Interviewer: The target is a FaeA/PapI family transcriptional regulator from Zhenpiania hominis.

Target sequence: MAIKNGDKKKVSKKTEQQLQQILEYMTPDQEYKTSELAEVIGIKASRARVLVNELVKSGKIRASGKNKGRRYKRI

Starting antibody Fv: VH: EVQLVESGGGLVQPGGSLRLSCAASGFTISSGGMHWVRQAPGKGLEWVAATDTLNDDTTYADSVKGRFTISADTSKNTAYLQMNSLRAEDTAVYYCARSKFGIKNGPDYWGQGTLVTVSS VL: DIQMTQSPSSLSASVGDRVTITCRASQSVDFLVAWYQQKPGKAPKLLIYSASRLQSGVPSRFSGSRSGTDFTLTISSLQPEDFATYYCQQGYDGSTFGQGTKVEIK

Modelled complex:
């Protein structure tokens, strides 16, 4: 059962906006590094990794490569 | 559709003050950066200020620091530029612009501009 | 402020020409450079962001590249609607525009 948006909006409003910003920046036919995403939307690399992992888990983007070669592509 | 409408421009004497408004529609101003960029008649573009309320990030061009204040009212979806101690060299068309991301990426949508004339 | 030195200040070209405009940053600006087109009486239009990424709706004849602190806008085959003034812009520390390059019909 999905949790009601009320508390989610209060706590995660900033998070939802940042997730949307990442998706809006990404063009479906291109690959992106976490560092580029962090720099463009003006957040720390650690925060960008959290958000990117959330987008992978939710099926909005996919990862390829490993370690320094890790890239992300919009589904 | 994204729309930015500047208002508040006009004629003002040197040393005077003016407040510009930028009403946004089609997006929420807290979702990215808001910028002011000016262009003096016959001249190039000069960035003035930017703010990003999501990341608490505000910056100014050296030429306006201490005189101009950029702000945003998210409840009205409106950005502002308070201009104090105006000088003749501040005469320009002032554009409001948004960047879809924080303030470091270039603005992708611009308003029509509002003319500010500072004349003795 | 970071200086963005744009060259040339103007150029004359014919339809079909390859046009190259260069900006040099006075210090590292990472990849945070955008390119704009402006026609008289109009607001600027974003062409390229993040040094080399093409803005949605912009023709693929426009491309951007970076070599260190040197940034280049290229129009591979100039079209009649491309006669305009072009600006580079850094967003790394505050923002700075280049002085502009007017592309005129030959």

Designer: All structures and outcomes here are predicted by modelling, with no experimental measurement behind them.

Interviewer: What does H:S31Y in CDR-H1 do? H: and L: mark the antibody's heavy and light chains, each numbered sequentially, and unprefixed residues are the target's.

Designer: Predicted affinity rises. H:Ser31 offers only a backbone hydrogen bond to Gln21. Tyrosine lies against helical Gln17, Gln20 and Gln21, and hydrogen-bonds to Glu24 and the Gln21 backbone, probably benefiting from both ring and hydroxyl. This variant becomes the reference, the design to beat.

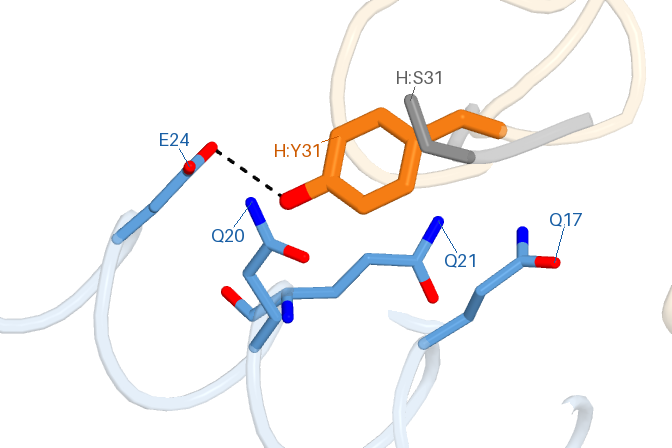
H:S31Y beside Gln17, Gln20, Gln21 and Glu24, with the old side chain gray, the new one orange and target residues blue. Dashes in these pictures mark polar contacts in a single prediction; some don't hold up in repeat predictions, and the text doesn't count them.

Interviewer: How about lysine there, H:Y31K?

Designer: It scores far below the reference. Only a backbone hydrogen bond to Gln21 remains. Lysine forms no salt bridge with Glu24 to offset the lost ring contacts.

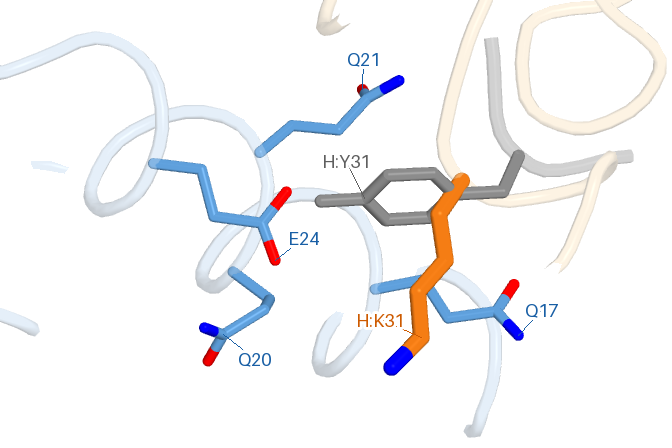
H:Y31K with Gln17, Gln20, Gln21 and Glu24.

Interviewer: And H:Y31W?

Designer: The modelled interface deteriorates. Tryptophan covers the same three glutamines but loses the Glu24 hydrogen bond, suggesting that an aromatic surface alone is not enough.

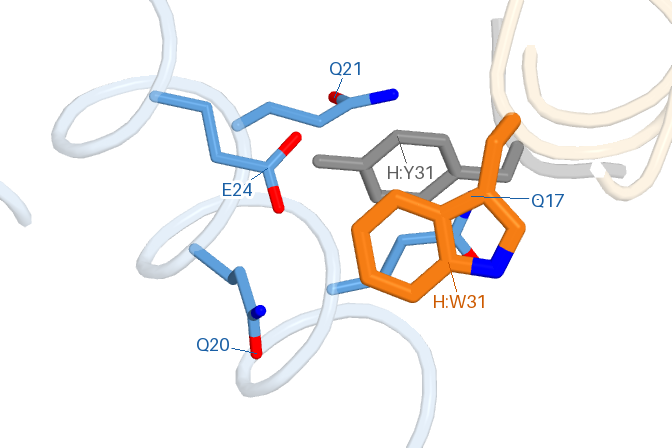
H:Y31W with Gln17, Gln20, Gln21 and Glu24.

Interviewer: What about H:Y31R with H:K104A in CDR-H3?

Designer: The pair is expected to reduce affinity. Arginine, like lysine, keeps just a backbone bond to Gln21, while alanine gives up the salt bridge from H:Lys104 to Glu39. Either loss could contribute.

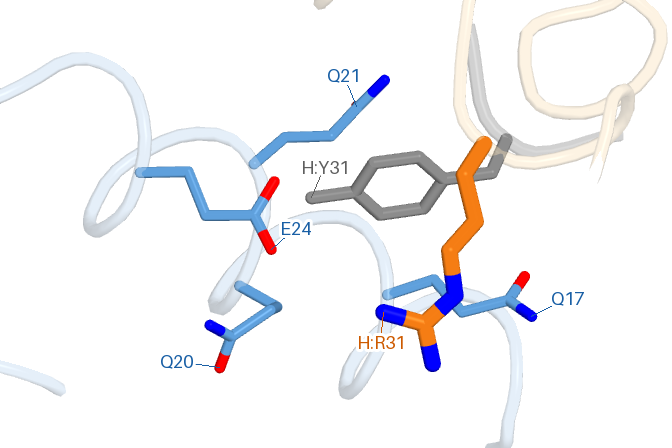
H:Y31R with Gln17, Gln20, Gln21 and Glu24.

Interviewer: Suppose H:Y31F comes with H:K100P, in CDR-H3?

Designer: Predicted affinity falls. Phenylalanine still meets the glutamines but has no hydroxyl for Glu24. Proline makes a backbone bond to Gln21 but removes the H:Lys100 salt bridge, so Glu24 loses both polar partners.

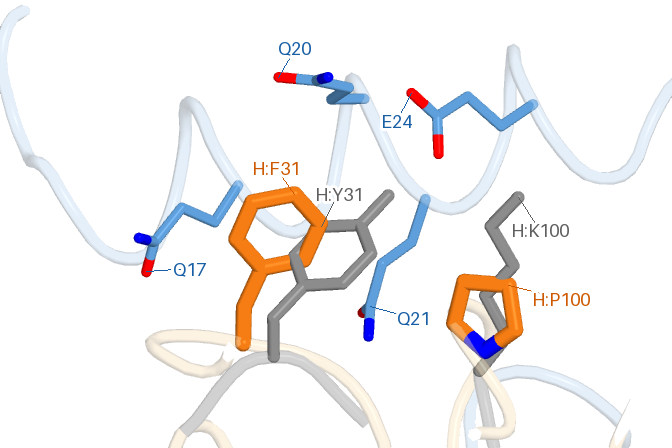
H:Y31F and H:K100P with Gln17, Gln20, Gln21 and Glu24.

Interviewer: And H:Y31F with H:K100R?

Designer: This also scores below the reference. The hydroxyl is again missing, and arginine, despite its charge, only grazes Gln21 and Glu24 without reproducing the salt bridge.

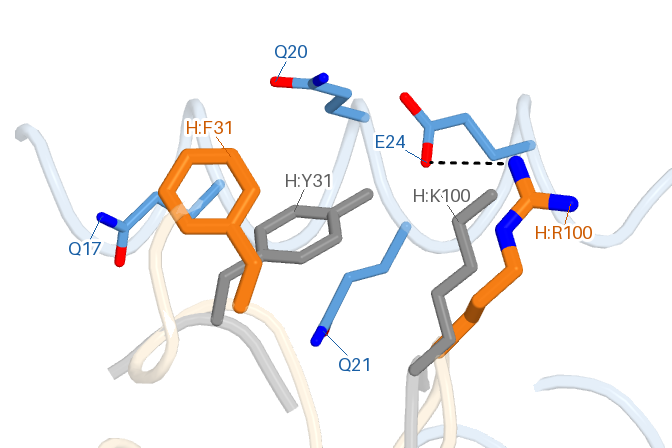
H:Y31F and H:K100R with Gln17, Gln20, Gln21 and Glu24.

Interviewer: What comes of H:N105T in CDR-H3 plus L:D30H in CDR-L1?

Designer: The modelled interface improves. Neither old residue holds a steady contact in the reference. Threonine now rests against Val40, and histidine touches and hydrogen-bonds to Glu39, plausibly a better neighbour for it than a negative aspartate. H:Lys104 loses its salt bridge, yet the pair wins and carries forward, with the credit undivided.

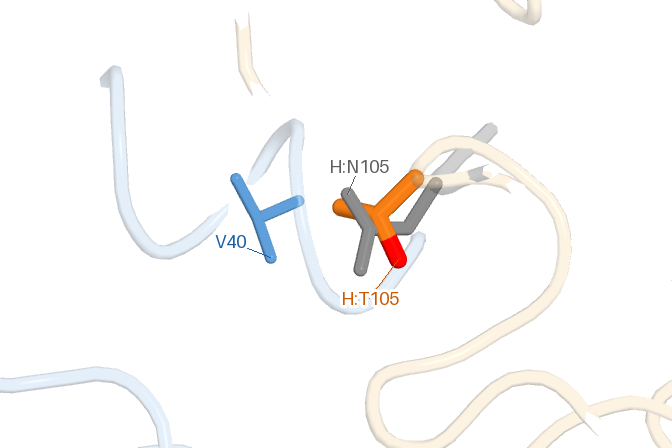
H:N105T with Val40.

Interviewer: How does H:F101M in CDR-H3 fare?

Designer: Predicted affinity falls sharply. H:Phe101 sits against Glu24, Tyr25 and Val40. Methionine keeps the last two and reaches Gln21 and Ile41, but leaves Glu24, and H:Tyr31 loses its Glu24 bond. The flat, rigid ring may help hold this region in register.

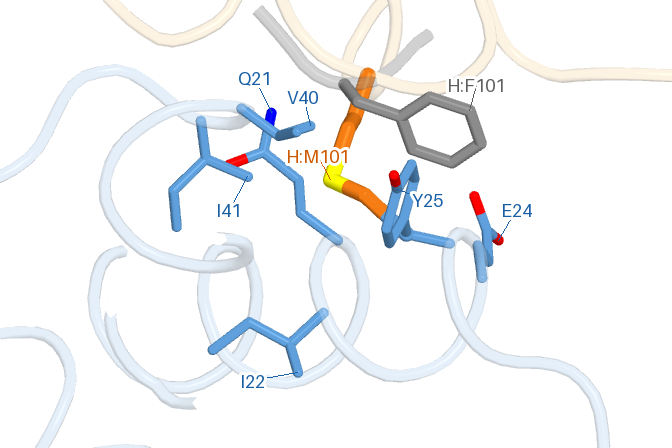
H:F101M with Gln21, Ile22, Glu24, Tyr25, Val40 and Ile41.

Interviewer: And H:F101L, together with H:S30T in CDR-H1?

Designer: They are predicted to destabilize the complex greatly. Threonine, like serine, only brushes Gln17. Leucine makes the same contacts as methionine, and H:Tyr31 loses its hold on Gln21. The resemblance points to the missing ring, although this variant doesn't isolate it.

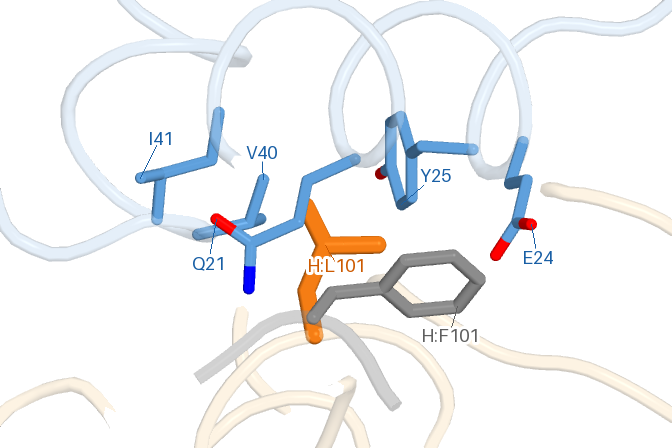
H:F101L with Gln21, Glu24, Tyr25, Val40 and Ile41.

Interviewer: What happens with H:G102V in CDR-H3 and L:F31R in CDR-L1?

Designer: The variant scores below the reference. Valine contacts Gln21 and Ile41, which glycine scarcely reaches. Arginine keeps the contacts of L:Phe31 with Glu36 and Val40 and adds salt bridges to Glu36 and Glu39. However, H:Tyr31 pulls away from Gln20 and Gln21, which may outweigh those gains.

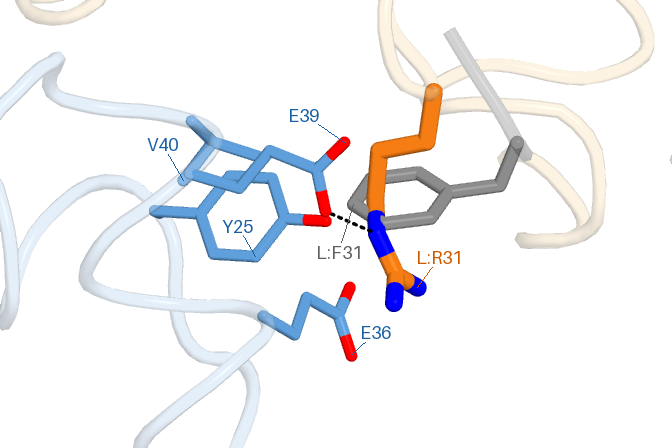
L:F31R with Tyr25, Glu36, Glu39 and Val40.

Interviewer: What about H:K100R alone?

Designer: Predicted affinity is essentially unchanged. In this reference, lysine only skims Gln21 and Glu24, as does arginine. That hints that H:Y31F was the costly half of their earlier pairing, though the background differs.

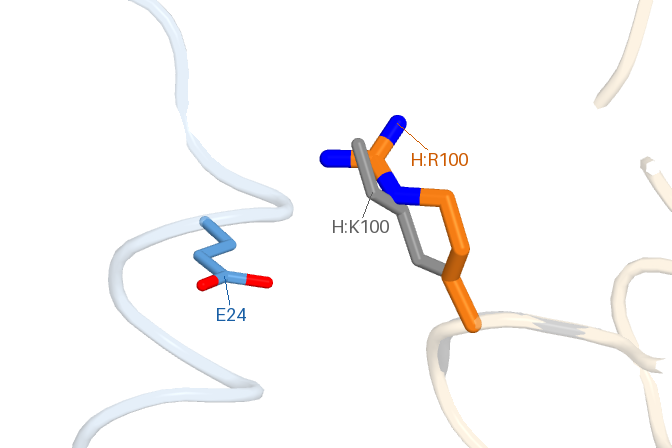
H:K100R with Glu24.

Interviewer: And H:L54K in CDR-H2 with H:G102R?

Designer: The modelled interface deteriorates badly. H:Leu54 lies along Lys14, Gln17 and Gln18, whereas lysine hardly reaches Gln17 and may be repelled by Lys14. Arginine adds contacts with Val40, Ile41 and Gly42, but H:Tyr31 and H:Asn55 each lose a hydrogen bond, perhaps through crowding.

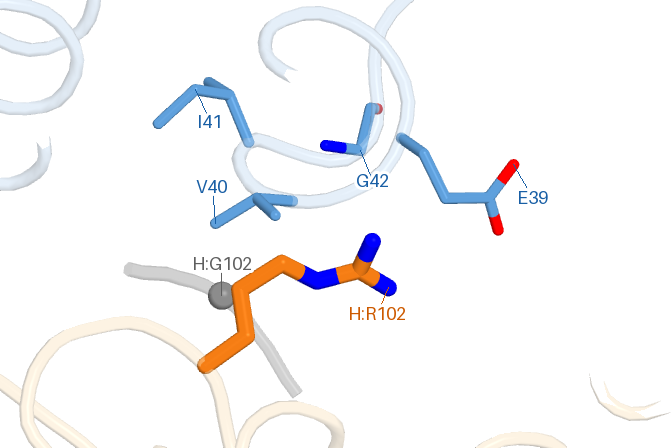
H:G102R with Glu39, Val40, Ile41 and Gly42.

Interviewer: What is the effect of H:G33A in CDR-H1 with L:R53K in CDR-L2?

Designer: They are expected to enhance affinity, and both join the reference. Neither glycine nor alanine makes steady target contact. Lysine stays against Tyr25 and Tyr32 and keeps the Tyr32 hydrogen bond, trading arginine's Tyr25 bond and Glu36 salt bridge for a bond to Gln30. H:Lys100 gains a backbone bond to Gln21. These contacts don't clearly explain the gain; alanine might steady its loop.

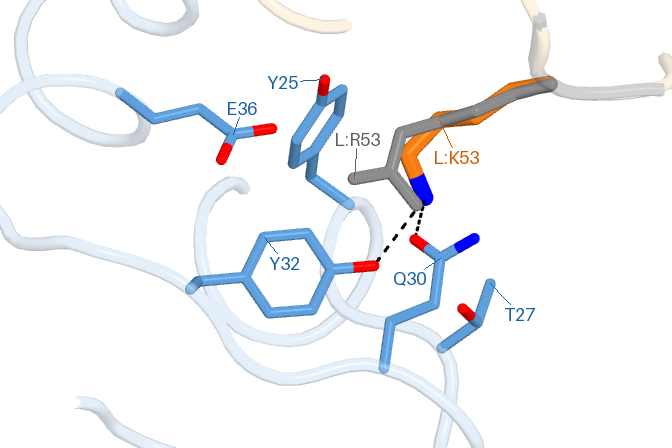
L:R53K with Tyr25, Thr27, Gln30, Tyr32 and Glu36.

Interviewer: How do H:Y31M and H:L54I do?

Designer: Predicted affinity falls. Methionine touches Gln17 and Gln20 but lacks tyrosine's bonds to Gln21 and Glu24, and isoleucine trades Lys14 for Gln18. The first loss fits the other tyrosine replacements, though both mutations may matter.

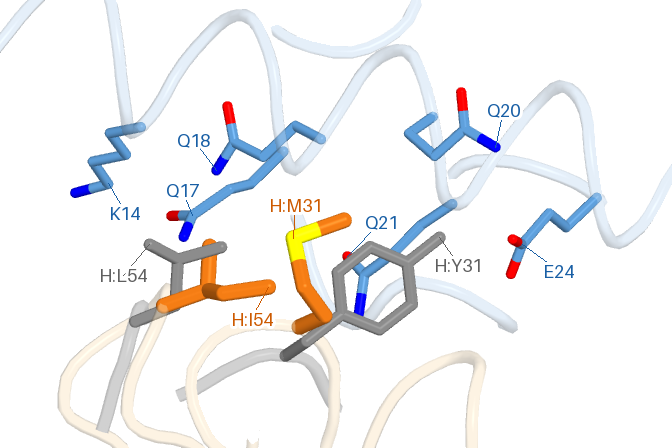
H:Y31M and H:L54I with Lys14, Gln17, Gln18, Gln20, Gln21 and Glu24.

Interviewer: Take H:N55L in CDR-H2 with L:S50G in CDR-L2.

Designer: That scores about level with the reference, which stays. Leucine replaces hydrogen bonds to Gln18 and the Ile41 backbone with a Gly42 contact, and glycine drops serine's bond to Tyr25. Those bonds may be worth little, since water can satisfy exposed polar groups.

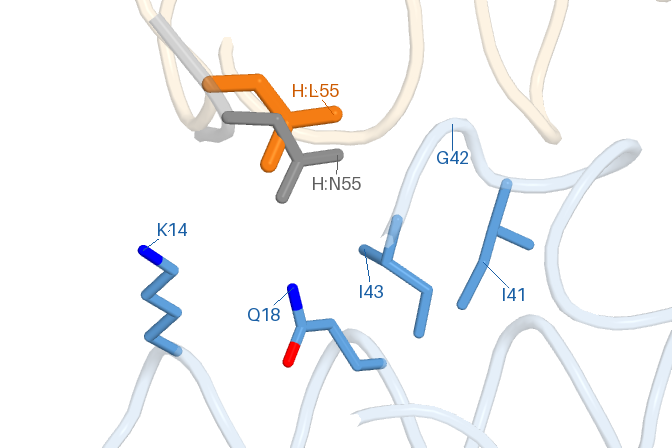
H:N55L with Lys14, Gln18, Ile41, Gly42 and Ile43.

Interviewer: And H:N55W with L:H30R?

Designer: Predicted affinity holds steady, so neither is kept. Tryptophan swaps asparagine's bonds for one to Gln21 and spreads over Gln18, Ile41, Ile43 and Leu51. Arginine turns histidine's Glu39 hydrogen bond into a salt bridge. Meanwhile H:Phe101 leaves Val40 and L:Leu32 leaves Glu39, possibly cancelling the gains.

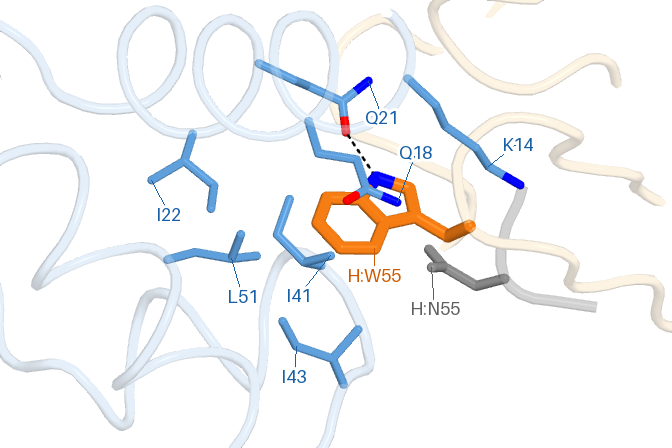
H:N55W with Lys14, Gln18, Gln21, Ile22, Ile41, Ile43 and Leu51.

Interviewer: What about H:L54S with H:G102F?

Designer: These are expected to reduce affinity substantially. Serine abandons leucine's contacts with Lys14 and Gln17. Phenylalanine, where glycine had little contact, settles among Gln21, Ile22, Tyr25, Val40 and Ile41, but H:Phe101 loses Val40, and H:Tyr31 and H:Lys100 lose bonds to Gln21. The added bulk may displace useful neighbours.

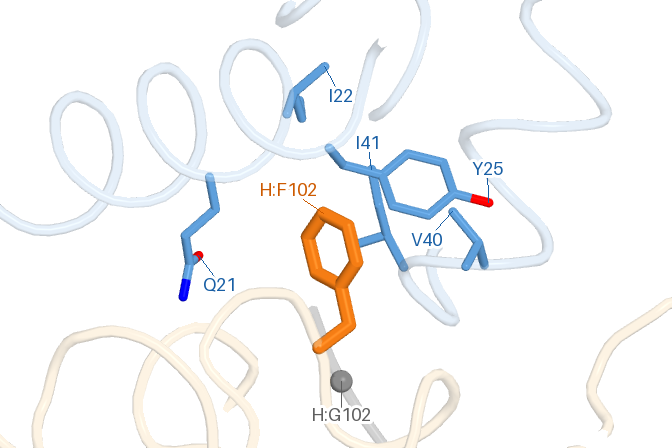
H:G102F with Gln21, Ile22, Tyr25, Val40 and Ile41.

Interviewer: And H:D57E in CDR-H2?

Designer: The modelled interface is about the same. Neither acid contacts the target steadily, so the extra length probably has nothing to act on. The reference stays.

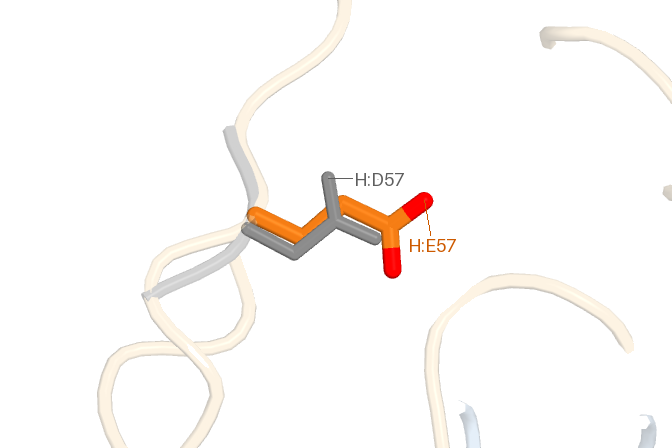
H:D57E, with no target residue close enough to be drawn.

Interviewer: Which design is best overall?

Designer: The one carrying H:S31Y, H:G33A, H:N105T, L:D30H and L:R53K. It scores far above the start, with a confidently predicted interface.

Final sequence: VH: EVQLVESGGGLVQPGGSLRLSCAASGFTISYGAMHWVRQAPGKGLEWVAATDTLNDDTTYADSVKGRFTISADTSKNTAYLQMNSLRAEDTAVYYCARSKFGIKTGPDYWGQGTLVTVSS VL: DIQMTQSPSSLSASVGDRVTITCRASQSVHFLVAWYQQKPGKAPKLLIYSASKLQSGVPSRFSGSRSGTDFTLTISSLQPEDFATYYCQQGYDGSTFGQGTKVEIK

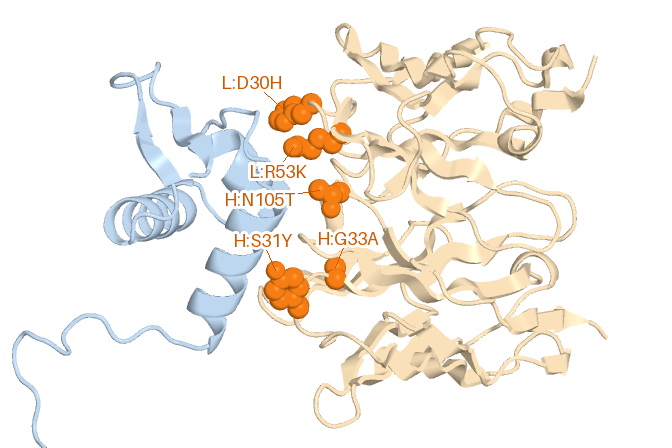
The final complex, target pale blue and binder pale orange, with side chains that differ from the start as orange spheres.

Interviewer: So what does this target want from a binder?

Designer: The predictions favor two aromatic anchors: H:Tyr31, covering the glutamine-rich helix and hydrogen-bonding to Glu24, and H:Phe101, against Glu24, Tyr25 and Val40. They also favor H:Leu54 along Lys14 and Gln17, and glycine at H:102, though those positions were only changed in pairs.

The other gains also come in pairs: threonine at H:105 against Val40 with a hydrogen-bonding histidine at L:30 beside Glu39, and lysine at L:53 by Tyr25, Gln30 and Tyr32 with alanine at H:33. Positions H:55, H:57 and L:50 appear tolerant, and H:100 accepts lysine or arginine.

Avoid replacing either anchor, putting lysine or serine at H:54, or adding bulk at H:102. Extra contacts and salt bridges bring no predicted benefit in variants where the anchors lose their grip.